# Side chains at a minibinder's interface with a PAAR domain-containing protein

The target is a PAAR domain-containing protein from Klebsiella pneumoniae. Its site consists of a strand available for backbone pairing, flanked by loops and lined with basic and hydrophobic side chains.

Target sequence: IYRQNRCCKNGSDHRFRFAVVGSLTRRGGVIRHASGGATTGGLQVARVGDKVVYADGSESTIISGAGKARIIQGASAALVGSMLDNGDEIISTPQSCSKLVFREGRELPEGFLTVSGSKH

Starting 64-residue minibinder: GIRIIQEFSNSLEIEVNGEVKIFKKDKNGKASPEYVYIYPSKYAEIEEPPSEEVLRVLRERGLL

The binder's fifth strand, residues 45 to 48, lies along target Ser98 to Phe102, and the loop leading into it meets target Lys68 to Arg70. All structures and outcomes here come from computation, not from experiment. Each candidate makes one replacement in the best design so far, called the reference, and is compared with it.

## The pairing strand and its adjoining loops

What happens when binder Glu47 changes to Ala?

Computed binding goes down. In the reference, this strand residue forms salt bridges with target Arg15 and Arg103, rests against Val101 and pairs its backbone with Lys99. The candidate cannot be placed reliably on the target, but alanine has no charge to offer the arginines, which is a likely cost.

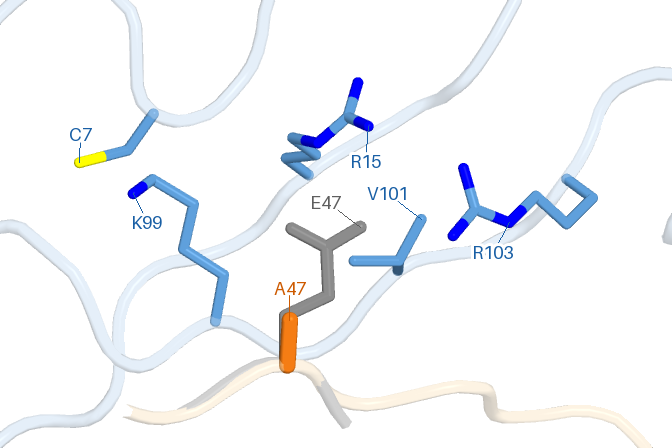
Binder Glu47 to Ala, overlaid on the reference pose near target Arg15, Lys99 and Arg103, with the old side chain gray, the new one orange and target residues blue. In every panel, a dashed line is a polar contact in that particular model; the description keeps to bonds found in a majority of the models.

How does the neighboring replacement, binder Glu48 to Val, fare?

It comes out behind in the prediction. The glutamate lies against target Ser98, while the valine candidate has no dependable bound arrangement. Valine generally suits strands, but a longer, polar side chain may be a better neighbor for this serine.

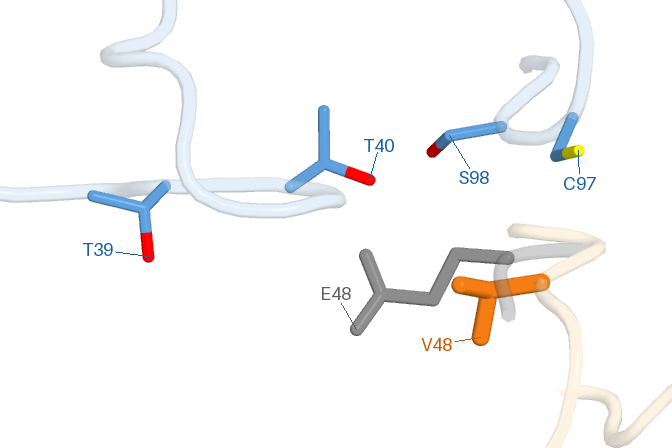
Binder Glu48 to Val beside target Thr40, Cys97 and Ser98.

In the binder loop before the strand, what does Tyr43 to Met do?

It lowers computed binding. Tyrosine sits against target Lys68, Ala69 and Pro109, and with methionine the binder's position becomes uncertain. A flexible chain probably cannot stand in for the broad, rigid ring between these target loops.

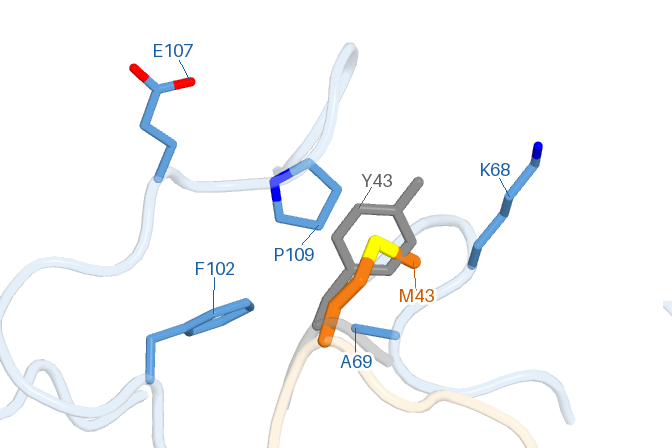
Binder Tyr43 to Met among target Lys68, Ala69 and Pro109.

What follows from changing binder Ala44 to Lys?

The candidate falls far behind in the prediction. At the end of the loop, alanine nestles against target Leu100 and Phe102. No trustworthy placement emerges for lysine, whose length and charge both seem ill suited to that hydrophobic spot.

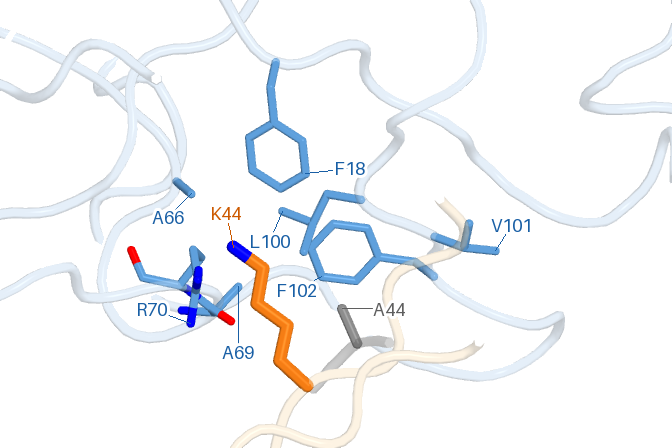
Binder Ala44 to Lys, overlaid on the reference pose near target Ala69, Leu100 and Phe102.

Where the binder strand begins, how does Glu45 to Gln compare?

Computed binding drops. Glutamate pairs its backbone with target Val101 and lies along Arg103, forming a salt bridge with it. Glutamine has nearly the same shape but is neutral, so it presumably gives up that attraction and adds little in return. Its own contacts remain uncertain.

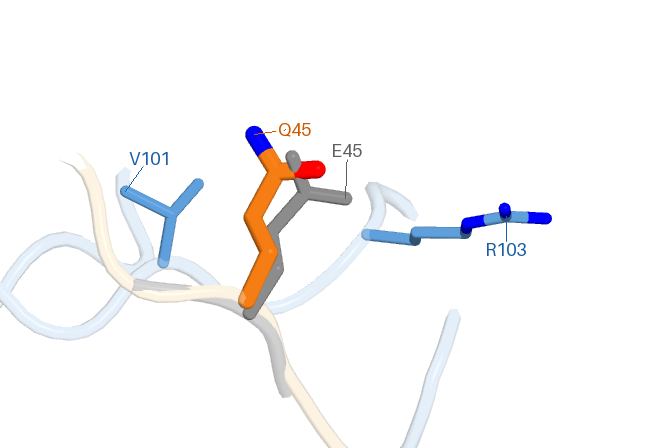
Binder Glu45 to Gln beside target Val101 and Arg103.

What is the effect of binder Ser41 to Glu?

This candidate trails the reference in the prediction. The loop serine touches target Ala69 and donates a hydrogen bond to its backbone. A charged glutamate side chain cannot act as that donor, which may account for the result, although there is no reliable model of the complex to check.

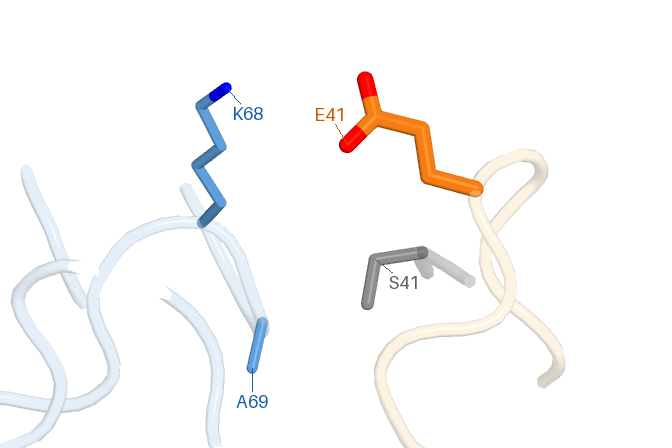
Binder Ser41 to Glu near target Lys68 and Ala69.

How does the binder respond to Ala44 to Thr?

Computed binding goes down sharply. Alanine's fit against target Leu100 and Phe102 gives way to an uncertain placement. Threonine is only modestly larger, but it branches next to the backbone and carries a hydroxyl, and either could be awkward in a close, nonpolar contact.

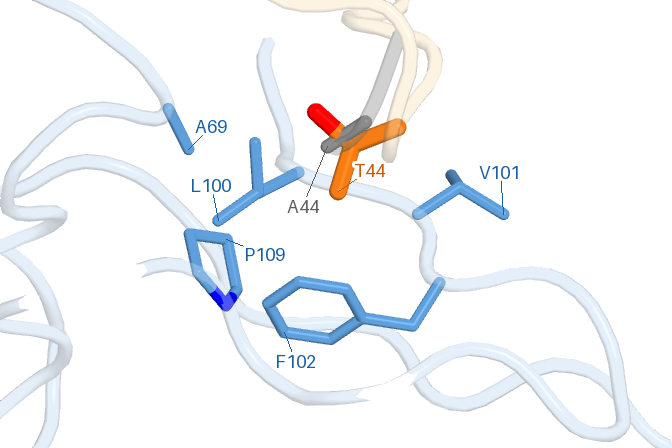
Binder Ala44 to Thr beside target Leu100, Val101 and Phe102.

And what about binder Ala44 to Met?

It comes out behind in the prediction, though less severely than lysine or threonine. Again the complex is poorly defined. Being unbranched and nonpolar may make methionine more tolerable beside target Leu100 and Phe102, yet it probably needs more room than alanine occupies.

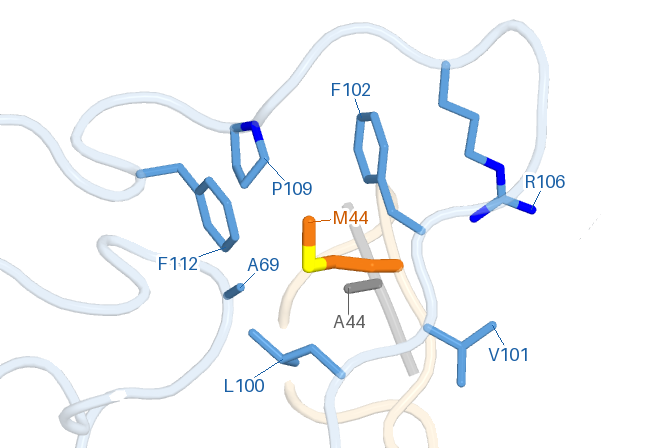
Binder Ala44 to Met near target Leu100, Phe102 and Pro109.

Just past the binder strand, what does Pro49 to Lys bring?

Computed binding goes up by a large margin, and this candidate becomes the reference. Proline simply rests on target Cys97, whereas lysine keeps that contact and adds a hydrogen bond between their backbones. Proline lacks an amide hydrogen and restricts backbone shape, so the gain plausibly comes from extending the strand pairing and may not require lysine in particular.

The gain comes despite some losses: binder Tyr35 leaves target Cys97, and binder Glu47 no longer lies against target Val101.

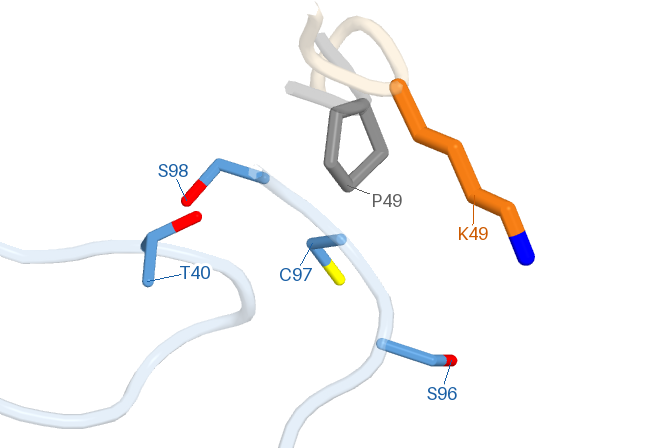
Binder Pro49 to Lys beside target Ser96, Cys97 and Ser98.

With Lys49 carried forward, how does binder Glu47 to Gly fare?

It lands far behind in the prediction. In this reference, the glutamate forms a salt bridge with target Arg15 and pairs its backbone with Lys99. The glycine candidate has no convincing docked position. Glycine removes the charge and is also a poor strand former, so the pairing itself may loosen.

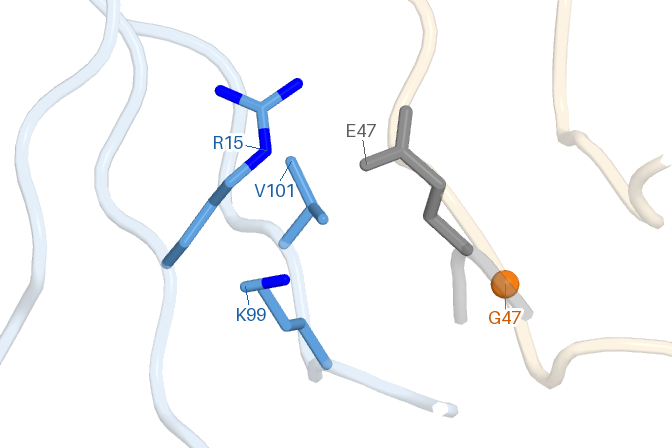
Binder Glu47 to Gly, overlaid on the reference pose near target Arg15, Lys99 and Val101.

What changes with binder Ser41 to Ala?

Computed binding declines. Without the hydroxyl, the hydrogen bond to the backbone of target Ala69 disappears, and alanine only grazes Lys68 and Ala69. Binder Pro40 gains contact with target Ala69, but binder Tyr43 loses target Lys68 and Ala69, and binder Ala44 loses target Leu100. The serine therefore seems to help seat the whole loop.

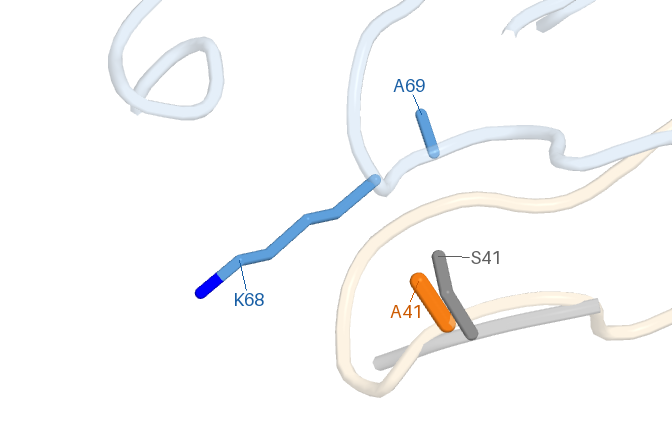
Binder Ser41 to Ala near target Lys68 and Ala69.

Where does binder Ala44 to Trp leave the design?

It ends up far behind in the prediction. Tryptophan retains contact with target Leu100 and Phe102 and also reaches Ala69 and Pro109, but the binder shifts. Binder Tyr43 now pairs its backbone with target Arg103, and binder Glu47 gains a salt bridge to target Lys99 and contact with Val101. Meanwhile binder Pro40 and Ser41 let go of target Arg70 and Ala69, respectively. The large ring apparently pushes the loop from its seat, at a cost the new contacts do not repay.

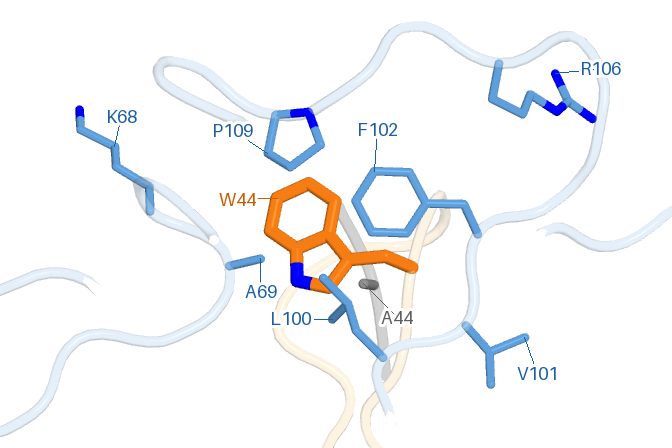
Binder Ala44 to Trp among target Ala69, Leu100, Phe102 and Pro109.

How does binder Glu45 to Asp turn out?

Computed binding falls steeply. Aspartate keeps the backbone bond to target Val101, along with the packing and salt bridge at Arg103, and binder Glu47 even regains contact with target Val101. These contacts do not explain the loss. Aspartate's shorter reach and weaker preference for strands are possible causes.

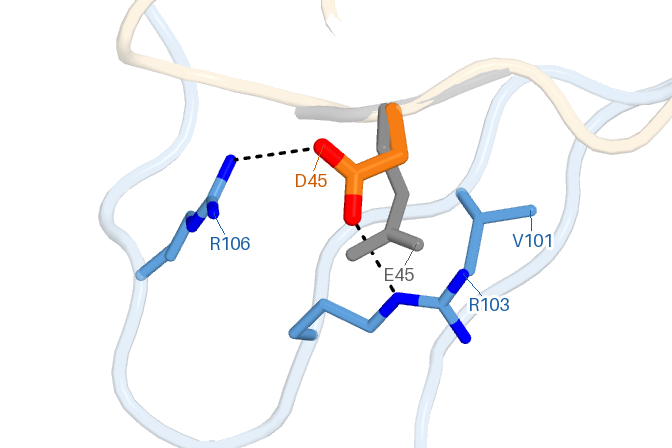
Binder Glu45 to Asp beside target Val101, Arg103 and Arg106.

At the same binder position, what does Glu45 to Tyr do?

It comes out ahead in the prediction and becomes the reference. The salt bridge to target Arg103 is gone, but tyrosine keeps the backbone bond to Val101 and lies against both Val101 and Arg103. Aromatic rings suit strands and can cover a valine while lying along an arginine. That broader packing probably outweighs the lost charge, a compensation glutamine is less able to supply.

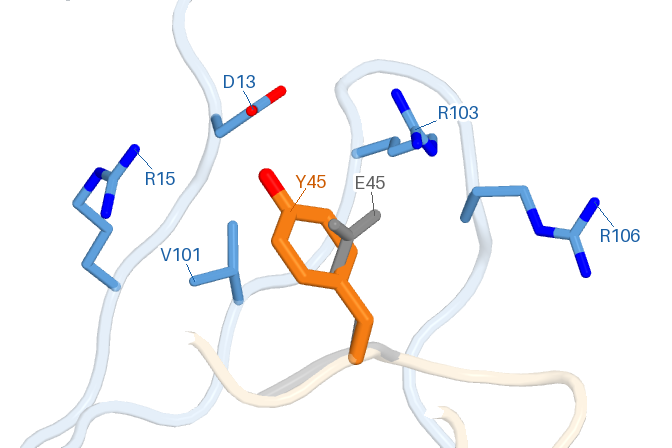
Binder Glu45 to Tyr near target Arg15, Val101 and Arg103.

With Tyr45 and Lys49 in the binder, what is the result of Glu47 to Val?

Computed binding goes down. Valine preserves the backbone bond to target Lys99 but loses the salt bridge to Arg15. Since the pairing survives, this candidate suggests more directly than alanine or glycine that the acidic side chain itself matters.

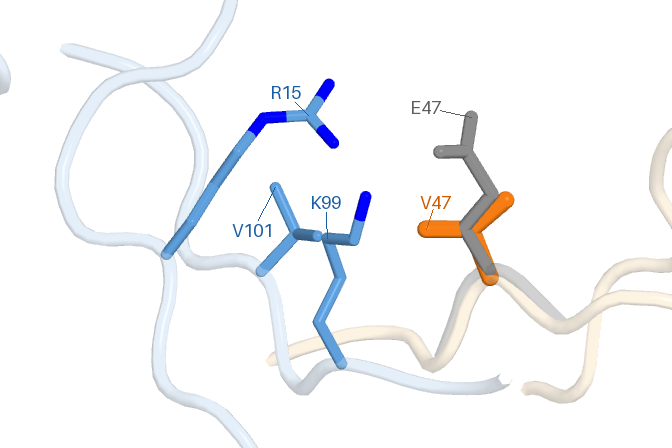
Binder Glu47 to Val beside target Arg15, Lys99 and Val101.

## The contact loop and the surrounding scaffold

Near the binder's C terminus, what does Leu63 to Phe do?

It puts the candidate far behind in the prediction. Neither side chain makes lasting contact with the target from this loop, so the interface offers no explanation. The larger ring might disturb the binder's own packing.

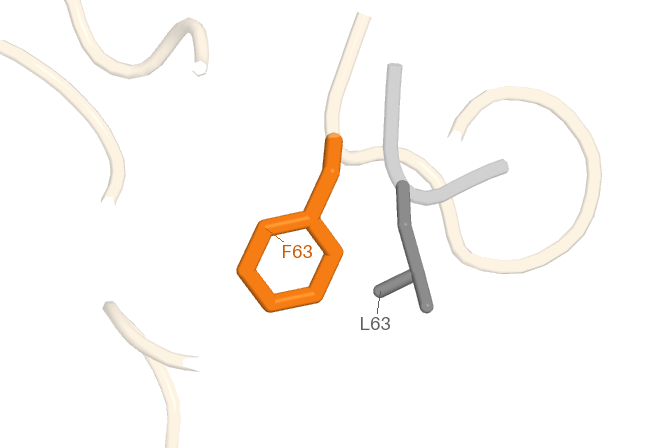
Binder Leu63 to Phe, with the reference binder overlaid on the candidate's pose and no target residue close enough to draw.

In the binder's third strand, how does Ile22 to Val compare?

Computed binding is essentially unchanged, and the reference keeps isoleucine. Neither residue consistently touches the target. Both are branched, hydrophobic and comfortable in strands, which may be why the exchange matters so little.

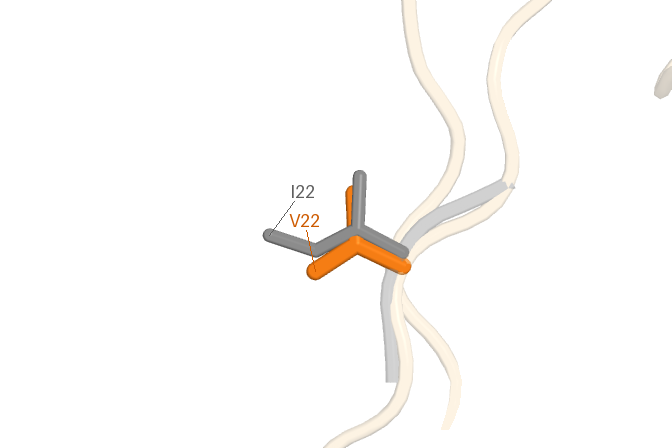
Binder Ile22 to Val, with no target residue near enough to show.

Back in the contact loop, what comes of binder Tyr43 to Val?

There is a large drop in computed binding. Tyrosine spans target Lys68, Ala69 and Pro109, whereas valine touches Phe102 instead. Binder Ser41 also loses its hydrogen bond and packing with target Ala69. Together with the methionine result, this suggests that the ring's reach and flat shape help hold the loop in place.

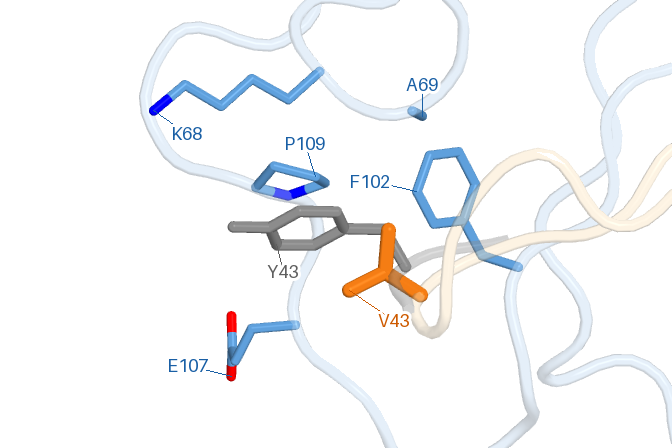
Binder Tyr43 to Val among target Lys68, Ala69, Phe102 and Pro109.

What happens with Lys21 to Tyr in the binder's third strand?

The candidate comes out behind in the prediction. Neither lysine nor tyrosine stays in contact with the target. Elsewhere, binder Glu48 gains a hydrogen bond to target Ser98, so the contacts leave this decline unexplained.

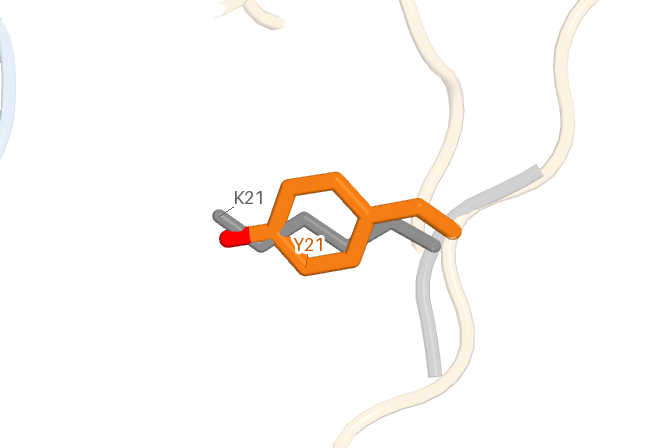
Binder Lys21 to Tyr, with no target residue close enough to appear.

## The whole interface

The best design carries Pro49 to Lys and Glu45 to Tyr. It comes out far ahead of the starting design in the prediction, and its interface is modelled with confidence.

Final sequence: GIRIIQEFSNSLEIEVNGEVKIFKKDKNGKASPEYVYIYPSKYAYIEEKPSEEVLRVLRERGLL

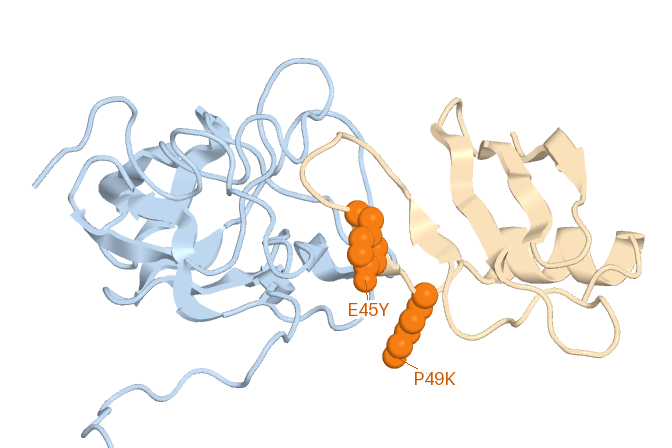
The final complex, with the target pale blue, the binder pale orange and the changed binder side chains, Tyr45 and Lys49, as orange spheres.

The predictions favor a binder whose backbone pairs through positions 45, 47 and 49 with target Val101, Lys99 and Cys97, respectively. Binder position 45 does best with tyrosine lying against target Val101 and Arg103, position 47 with glutamate facing target Arg15, and position 48 with glutamate rather than valine beside target Ser98. Binder position 49 appears to need a free backbone amide, though lysine is the only replacement tried there.

In the binder's preceding loop, the predictions favor the small hydrogen bond donor Ser41, the aromatic Tyr43 and the tiny, nonpolar Ala44. Binder Glu19, Pro40, Lys42 and Ile46 also contact the target, but their preferences are untested.

The predicted liabilities in the binder are extra bulk at position 44, loss of the serine hydroxyl at 41 or the ring at 43, aspartate or glutamine at 45, loss of the acid at 47, and proline at 49. Aromatic replacements at binder positions 21 and 63 also lower computed binding, even though they lie outside the interface.